# Fitting a minibinder to the sheet and loop of ribosomal protein bS6

How can a binder grip a surface where oily side chains lie among charged ones? Covering nonpolar atoms is generally favorable, but taking water away from a charge is costly unless a partner replaces it. Small ribosomal subunit protein bS6 from Actinomycetota poses this problem across a set of strands and an adjoining loop.

Target sequence: MREYEMMIILSPNVDERNLSTNVQKLLQVVPNEGGELEKVDIWGRRKLAYDINKHSEGIYVVVDMKATPATASELDRQLGLNEDVLRIKLLRREAK

Starting minibinder, 86 residues: ENAFEGLSGLSDEEAIRHLNIFARFAFKLIIDEFGEKQTEEQRRRLEDIARRFVREARKARTLKEAERVADKQGRLFRAVIAEILQ

Co-folded model of the target and the binder:
């Protein structure tokens, strides 16, 4: 298991009423494969500071998790196929 | 313009936390967008700005200081990005 920090930027058009539930659903591969979601922090609507891809606003979610590299890659892949996910960036938090 | 807009309304502690997290991701977010268009010199400049962003974010102790760091670093990033997009 390794520790990861992931930033997910969602389309501002997503339904905010179900946001927490939908985010948890997107992350289920982590616990399903024996990992742990240590923190799921939904920041809410923020503007993309440098107007990348002409999307000036997004919903920022930051996830702290313990997972195998394979699980982290699978999560990244699943999120990349979701049309409501604008950006995904993964950082490994600790030197091994 | 800020590297990360939307800190207003947060407590000092939350603003500092969000700023520091964003600073760690900033370089990856920018490079993902412009990776094929930039020169190696432009990439190094972006990396230098991102390292300074991380260091300056660690010094912020209030919402106002966090906003000031985000604003300064955002302007520095945009200057290089504008050059890349010419």
């Amino acid at each position: 298991m390794r520790e990861y920090e992931m930033m997910i930027i969602l389309s501002p058009n997503v339904d905010e009423r179900n946001l927490s539930t939908n985010v948890q659903k997107l992350l289920q591969v982590v616990p399903n494969e024996g990992g742990e979601l240590e923190k799921v922090d939904i920041w809410g609507r923020r503007k993309l500071a440098y107007d990348i891809n002409k999307h000036s606003e997004g919903i920022y979610v930051v996830v702290d998790m313990k997972a195998t590299p394979a699980t982290a890659s699978e999560l990244d892949r699943q999120l990349g196929l979701n049309e409501d996910v604008l950006r995904i960036k993964l950082l490994r938090r600790e030197a091994k | 313009e800020n590297a990360f807009e939307g800190l207003s309304g947060l407590s000092d502690e939350e603003a500092i936390r969000h700023l520091n997290i964003f600073a760690r991701f900033a370089f990856k977010l920018i490079i993902d967008e412009f990776g094929e268009k930039q020169t190696e010199e432009q990439r190094r400049r972006l990396e230098d700005i991102a390292r300074r962003f991380v260091r300056e974010a660690r010094k912020a102790r209030t919402l106002k200081e966090a906003e000031r760091v985000a604003d300064k670093q955002g302007r520095l990033f945009r200057a290089v990005i504008a050059e890349i997009l010419q």

All structures and effects on binding here are a prediction model's presumably reasonable guesses, not measurements. Each variant is compared with the template, the best design so far. Edits always belong to the binder, and target residues are marked as such.

## The binder's opening loop and first helix

Binder Ser8, in the opening loop, has no steady target contact, while His18, on the first helix, rests against target Trp43 and hydrogen-bonds to it. Is binding diminished in the variant with p.Ser8Glu and p.His18Arg?

Result: No, predicted binding is essentially undiminished, and the template stays. Glu8 grazes target Arg46. Arg18 still lies against target Trp43 and bonds to its backbone, but brings a like charge near target Arg46, and binder Ile81 loses target Tyr50. Gains and costs may cancel.

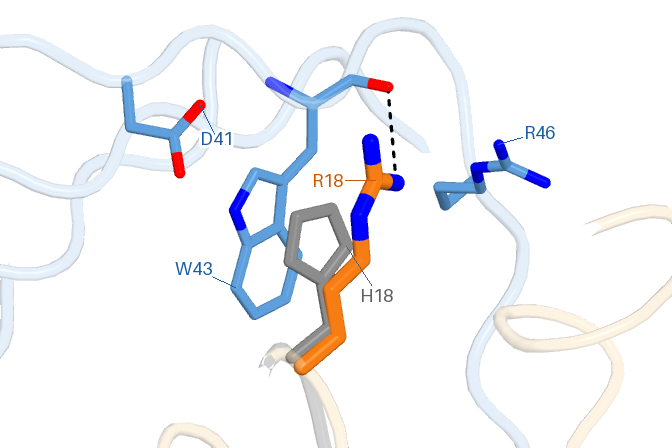
The p.His18Arg edit beside target Asp41, Trp43 and Arg46, with the old side chain gray, the new one orange and target residues blue. The close-ups each come from a single predicted structure, whose polar contacts are dashed; the discussion ignores those that don't recur across predictions.

Binder Phe25 nestles among target Glu5, Met6, Met7, Lys89 and Leu91. Binder Glu33 hydrogen-bonds to target Asn53 and forms a salt bridge with target Arg87. Can you tell me if p.Phe25Leu with p.Glu33Arg compromises binding?

Result: Yes, predicted binding is severely compromised. No reliable arrangement of the complex emerges, so new contacts cannot be read. A smaller side chain on the strands and a positive charge facing target Arg87 are both plausible causes.

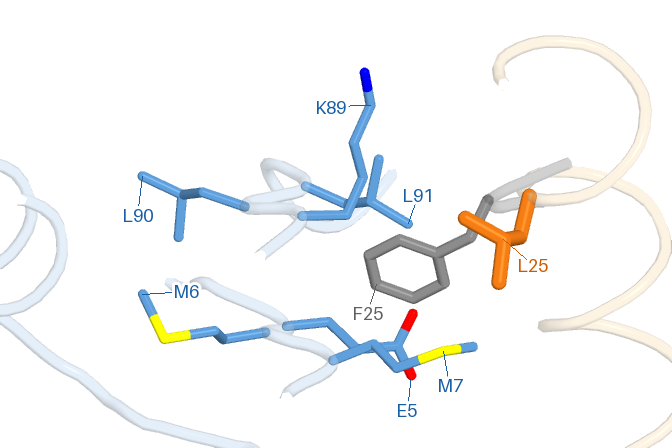
The p.Phe25Leu edit with target Glu5, Met7, Lys89 and Leu91.

Binder Glu1 has no lasting partner on the target, and the binder's own Glu5 leans on target Lys47. Would p.Glu1Ser with p.Glu5Leu be a step backward?

Result: No, a predicted step forward, and both edits enter the template. Ser1 stays free, while Leu5 brushes target Trp43, Arg46, Lys47 and Tyr60. Elsewhere, binder Phe4 meets target Ala49, and target Tyr50 gains contact with binder Glu33 and a hydrogen bond from the backbone of binder Leu29. A less charged opening loop may seat the binder better, though neither edit can be credited alone.

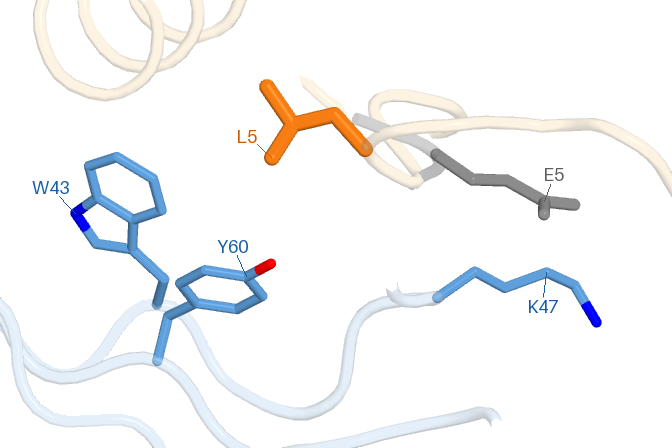
The p.Glu5Leu edit near target Trp43, Lys47 and Tyr60.

Binder Phe25 covers its patch of strands, and Asp32 lies against target Lys89 in a salt bridge. Is binding diminished by p.Phe25Met with p.Asp32Trp?

Result: Yes, greatly diminished in the prediction. Met25 reaches the same target residues as the ring did, but Trp32 finds no steady partner, and binder Leu29 loses its backbone bond to target Tyr50. The missing salt bridge and methionine's flexibility may both contribute.

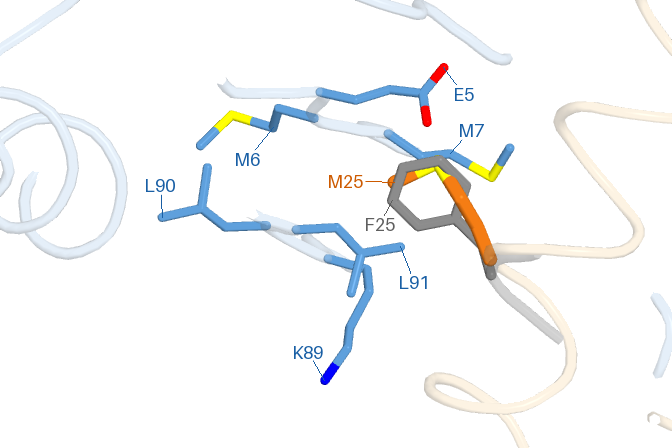
The p.Phe25Met edit among target Glu5, Met7, Lys89 and Leu91.

Binder Leu10 only skims target Arg46, while Phe34 sits against target Tyr50. Do p.Leu10Tyr and p.Phe34Arg compromise binding?

Result: Yes, modelled binding is compromised. Tyr10 lies along target Arg46 and hydrogen-bonds to it, and binder Glu33 gains a bond to target Tyr50, but Arg34 holds no steady contact. The new polar bonds apparently fail to repay the lost aromatic packing.

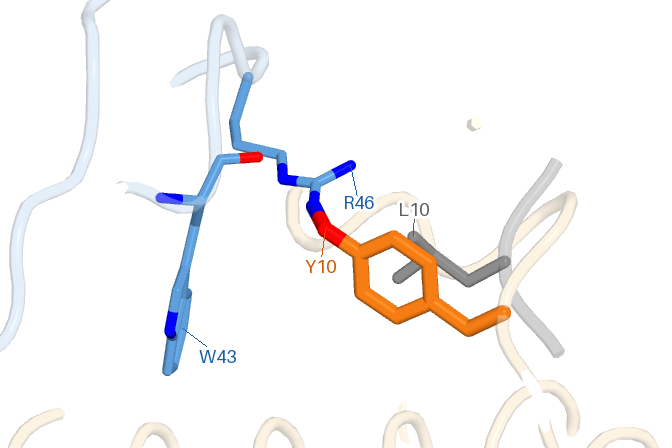
The p.Leu10Tyr edit beside target Trp43 and Arg46.

Binder Leu5 lightly touches target Trp43, Arg46, Lys47 and Tyr60. In this template, binder His18 hydrogen-bonds to both Trp43 and Arg46 of the target. Would p.Leu5Trp with p.His18Met set the binder back?

Result: Yes, predicted binding worsens sharply. Trp5 settles on target Ala49, and Met18 touches target Trp43 without either hydrogen bond. Losing those bonds could explain the decline, which comes even though binder Arg17 gains contact with target Lys39 and a salt bridge to target Asp64.

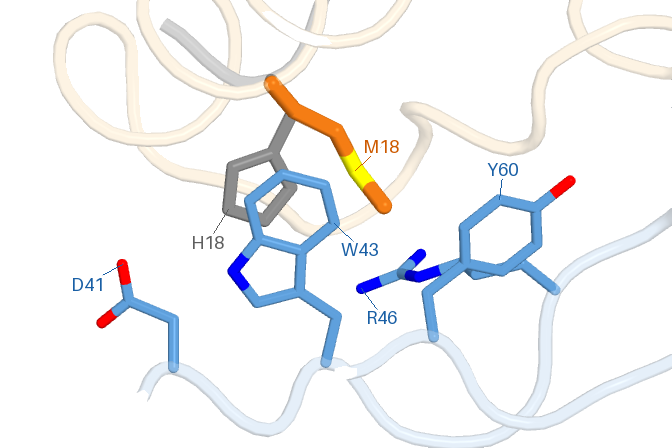
The p.His18Met edit with target Asp41, Trp43, Arg46 and Tyr60.

## The binder's first and third helices

Binder Phe25 lies on the strands, while Arg78, on the third helix, hydrogen-bonds to the backbone of target Ala49. Is binding diminished in the variant with p.Phe25Trp and p.Arg78Ile?

Result: Yes, computed binding is much diminished. Trp25 keeps the old contacts, reaches target Leu90 and bonds to target Glu5. Ile78 touches target Ala49 but has no side-chain hydrogen bond to offer, and binder Phe22 loses target Met7. The bulkier ring may shift its neighbors, or the lost bond may dominate.

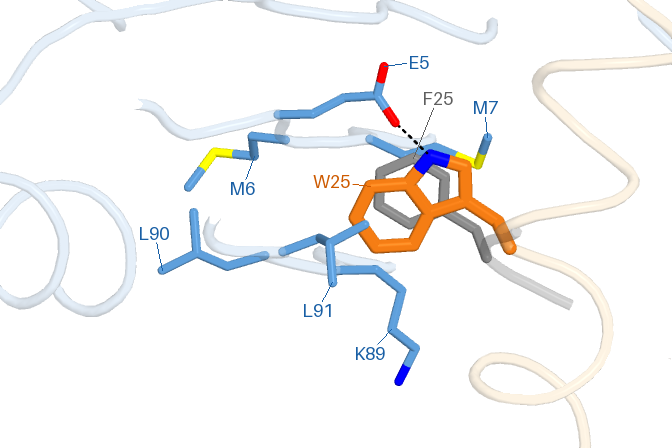
The p.Phe25Trp edit among target Glu5, Met7, Lys89, Leu90 and Leu91.

Binder Arg24 pairs its charge with target Glu5. Binder Leu29 rests on target Lys89 and bonds through its backbone to target Tyr50. Can you tell me if p.Arg24Tyr with p.Leu29Glu compromises binding?

Result: Yes, it is predicted to be badly compromised. Glu29 bonds to target Tyr50 and forms salt bridges with target Arg87 and Lys89, but Tyr24 has no stable contact. Binder Phe25, Lys28 and Asp32 each lose some packing. The new charge pairs may not cover the lost one and the cost of stripping water from glutamate.

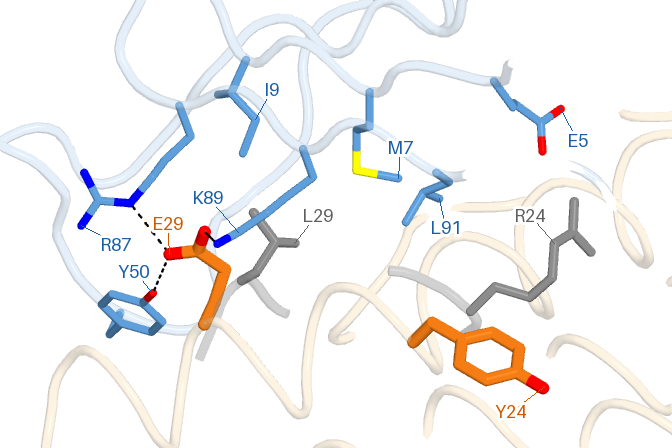
The p.Leu29Glu and p.Arg24Tyr edits with target Glu5, Tyr50, Arg87 and Lys89.

Binder Arg24 holds target Glu5, and binder Arg78 holds the backbone of target Ala49. Would p.Arg24Tyr with p.Arg78Tyr be a step backward?

Result: Yes, expected binding worsens greatly. The binder cannot be placed with confidence, leaving the tyrosines' contacts unknown. Removing polar anchors from separate helices at once is a plausible cause.

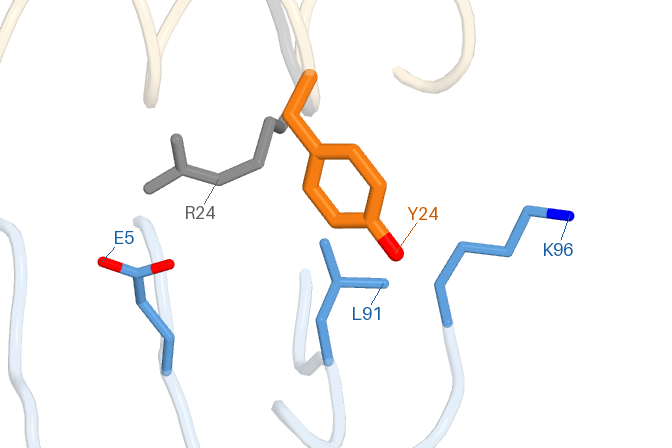
The p.Arg24Tyr edit with target Glu5, Leu91 and Lys96.

Binder Ser1 makes no regular contact, while His18 lies on target Trp43 and bonds to it and to target Arg46. Is binding diminished by p.Ser1Tyr with p.His18Met?

Result: Yes, strongly diminished in the model. Tyr1 merely grazes target His55, and binder Arg17 gains contact with target Lys39. Met18 touches both of histidine's partners but bonds to neither. This repeat with a different companion edit casts suspicion on methionine, without isolating it.

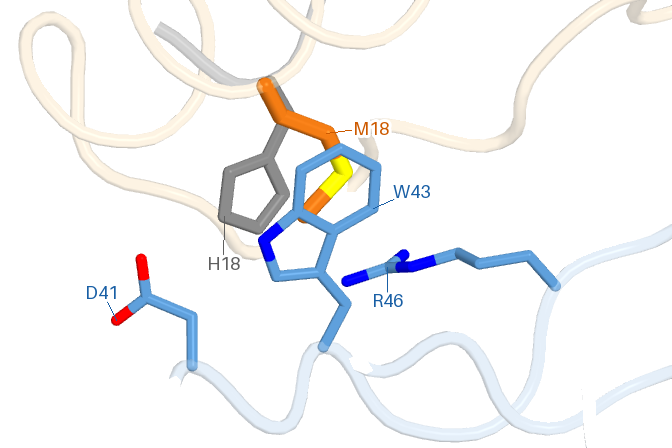
The p.His18Met edit near target Asp41, Trp43 and Arg46.

## The middle of the first helix and its surroundings

Neither Ala26 nor Phe27 of the binder touches the target consistently. Do p.Ala26Ile and p.Phe27Gly compromise binding?

Result: They don't; they greatly strengthen predicted binding, and both join the template. Ile26 reaches target Ala49, while Gly27 makes no steady contact. Binder Phe22 and Asp32 give up packing against target Met7 and Lys89, respectively. Isoleucine may fill a gap beside the target loop, although removing the neighboring ring could also matter.

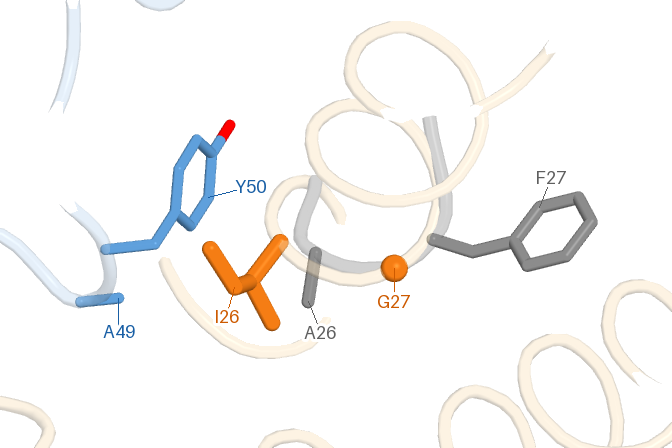
The p.Ala26Ile and p.Phe27Gly edits with target Ala49 and Tyr50.

Binder His18 now rests on target Trp43 and bonds to target Arg46, and binder Phe25 keeps its place on the strands. Would p.His18Gln with p.Phe25Tyr be a step backward?

Result: Yes, predicted binding worsens. Gln18 preserves histidine's contacts, and Tyr25 keeps the ring's packing while adding hydrogen bonds to target Glu5 and the backbone of target Glu5 and Met6. These contacts do not explain the decline.

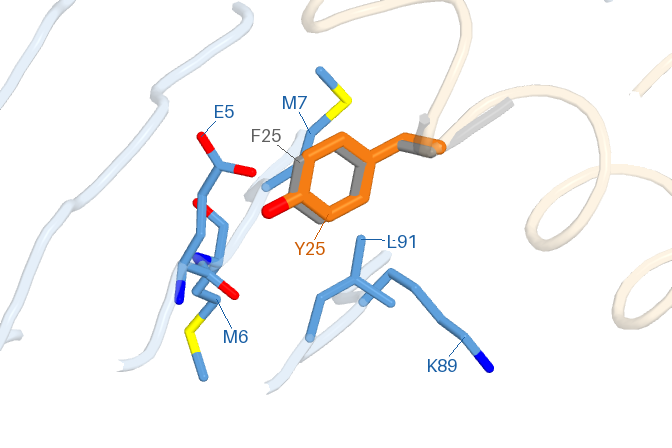
The p.Phe25Tyr edit among target Glu5, Met6, Met7, Lys89 and Leu91.

Binder Phe25 counts target Met6 among its strand contacts, and binder Ile30 presses against target Tyr50. Is binding diminished in the variant with p.Phe25Ile and p.Ile30Arg?

Result: Yes, predicted binding falls steeply. Ile25 misses target Met6, while Arg30 spreads across target Ala49 and Tyr50. Binder His18, Leu29 and Arg78 all lose hydrogen bonds, suggesting that a long charged chain at the loop, a branched one on the strands, or both disturb the fit.

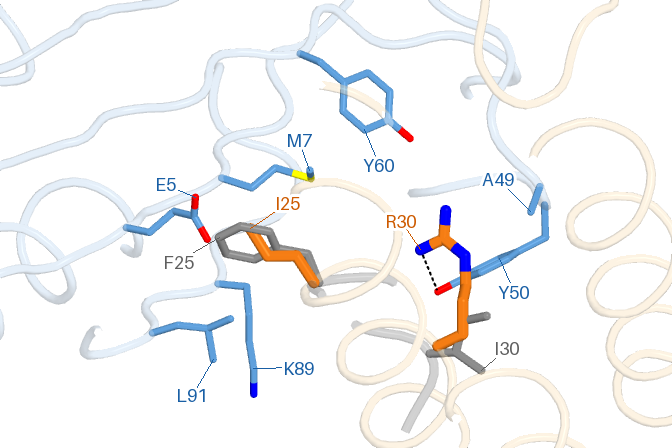
The p.Phe25Ile and p.Ile30Arg edits with target Met7, Ala49, Tyr50 and Lys89.

Binder Gly6 bonds through its backbone to target Arg46, and binder Phe25 spans target Glu5, Met6, Met7, Lys89 and Leu91. Can you tell me if p.Gly6Asp with p.Phe25Gln compromises binding?

Result: No, predicted binding is about intact, and the template is unchanged. Asp6 keeps the backbone bond. Gln25 touches target Met7, Lys89 and Leu91 and hydrogen-bonds to target Glu5, while binder His18 loses its bond to target Arg46. Glutamine's bond may make up for the ring, or Asp6 may mask a loss.

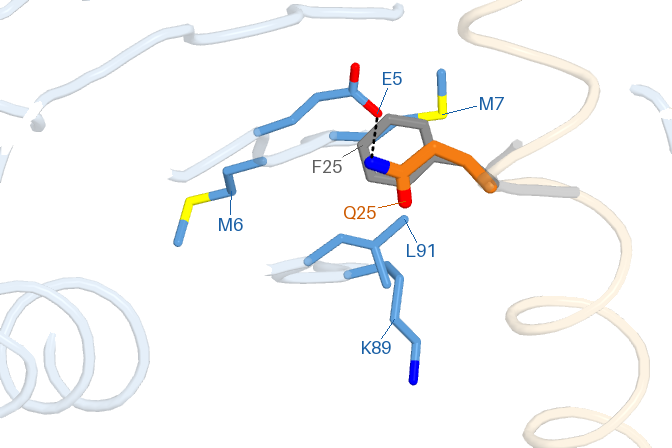
The p.Phe25Gln edit with target Glu5, Met7, Lys89 and Leu91.

Binder Gly6 still offers its backbone to target Arg46, while Gly35, in the first helix, has no steady target partner. Would p.Gly6Asp with p.Gly35Ala set the binder back?

Result: No, it is a predicted step forward, and the template takes both edits. Asp6 retains the bond and Ala35 gains no contact, so the contacts offer no explanation. Alanine may steady the helix, and aspartate may suit the positive charge of target Arg46.

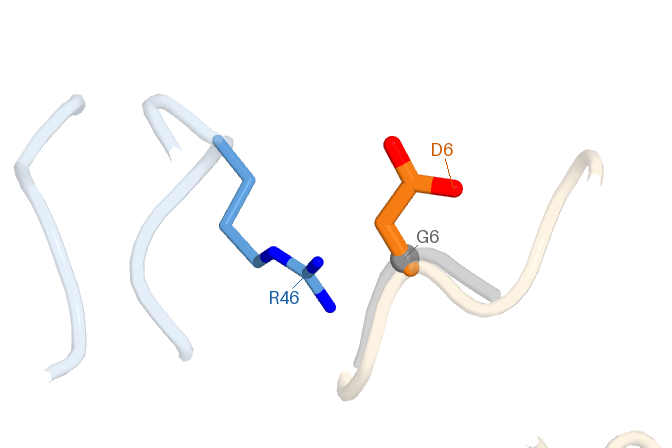
The p.Gly6Asp edit beside target Arg46.

## The face of the target's sheet

Binder Ile21 lies against target Trp43 and Val62, and binder Phe22 against target Trp43 and Tyr60. Is binding diminished by p.Ile21Tyr with p.Phe22Leu?

Result: Yes, modelled binding is greatly diminished. Tyr21 keeps both partners and adds a hydrogen bond to target Asp64, but Leu22 leaves the aromatic pair for target Met7. Lost contact between rings is a likely cost, and tyrosine's bulk may add to it.

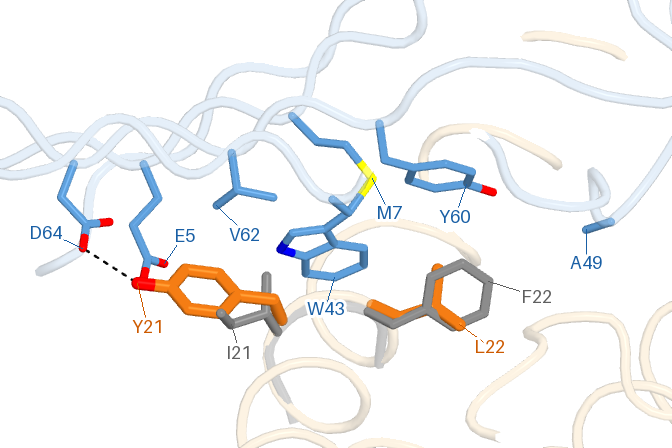
The p.Ile21Tyr and p.Phe22Leu edits with target Met7, Trp43, Tyr60, Val62 and Asp64.

Binder Phe22 meets target Trp43 and Tyr60, and a helical turn away, Phe25 covers the patch around target Met7. Do p.Phe22His and p.Phe25Val compromise binding?

Result: Yes, severely, according to the prediction. His22 only brushes target Met7 and Tyr60, Val25 falls short of target Glu5 and Met6, and binder Arg78 loses its bond. Reduced nonpolar coverage probably outweighs a new salt bridge from binder Arg17 to target Asp64.

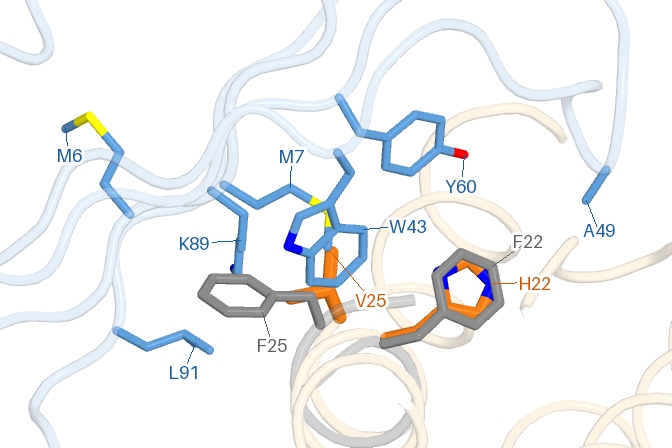
The p.Phe25Val and p.Phe22His edits with target Met6, Met7, Trp43 and Tyr60.

Binder Phe25 reaches across the strands to target Glu5 and Met6, and binder Arg78 bonds to the backbone of target Ala49. Would p.Phe25Leu with p.Arg78Ile be a step backward?

Result: Yes, predicted binding worsens greatly. Leu25 retains only target Met7, Lys89 and Leu91, and Ile78 scarcely reaches target Ala49. Despite new packing by binder Leu5, Leu29 and Ile81, Ile26 loses target Ala49 and Leu29 loses its bond to target Tyr50. The hold on both sheet and loop seems to loosen.

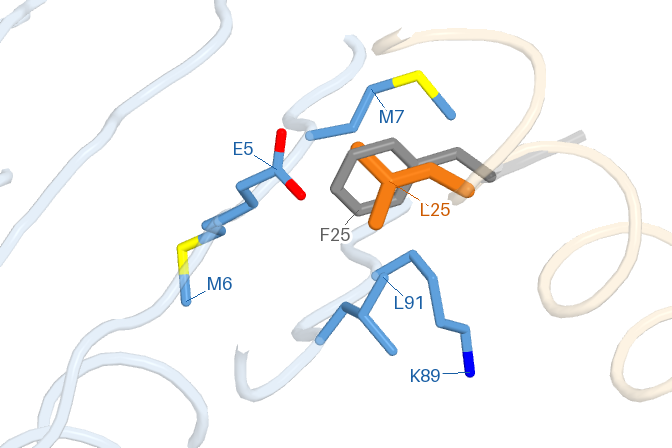
The p.Phe25Leu edit among target Glu5, Met6, Met7, Lys89 and Leu91.

## The whole interface

The best design carries p.Glu1Ser, p.Glu5Leu, p.Gly6Asp, p.Ala26Ile, p.Phe27Gly and p.Gly35Ala. It is predicted to bind far better than the start, with a confidently modelled interface.

Final sequence: SNAFLDLSGLSDEEAIRHLNIFARFIGKLIIDEFAEKQTEEQRRRLEDIARRFVREARKARTLKEAERVADKQGRLFRAVIAEILQ

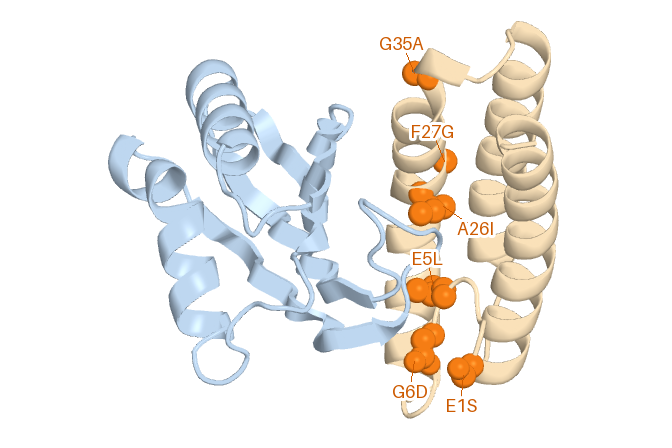
The whole final complex, with the target pale blue, the binder pale orange and side chains that differ from the start as orange spheres.

What does this target want? The predictions favor a largely nonpolar helix face. On the sheet, binder Ile21 and Phe22 cover target Trp43 and its neighbors, while binder Phe25 spans the patch around target Met7 and Leu91. Only glutamine replaces that ring without a predicted loss, and only alongside Asp6. At the loop, binder Ile26 meets target Ala49, and binder Leu29, Ile30 and Phe34 gather around target Tyr50.

Around that face, they favor complementary charges: binder Arg17, Arg24, Asp32 and Glu33 opposite target Asp41, Glu5, Lys89 and Arg87, respectively. They also favor a side chain capable of hydrogen bonding at binder position 18, Arg78 reaching the target loop's backbone, an opening loop with Ser1, Leu5 and Asp6, and Gly27 and Ala35 in the helix.

Because the edits come in pairs, each preference is an inference. With that caution, the predictions argue against aliphatic or larger aromatic replacements for binder Phe25, a smaller residue at 22, methionine at 18, new charges at 29, 30 or 34, and removal of the polar anchors, even when extra contacts appear in exchange.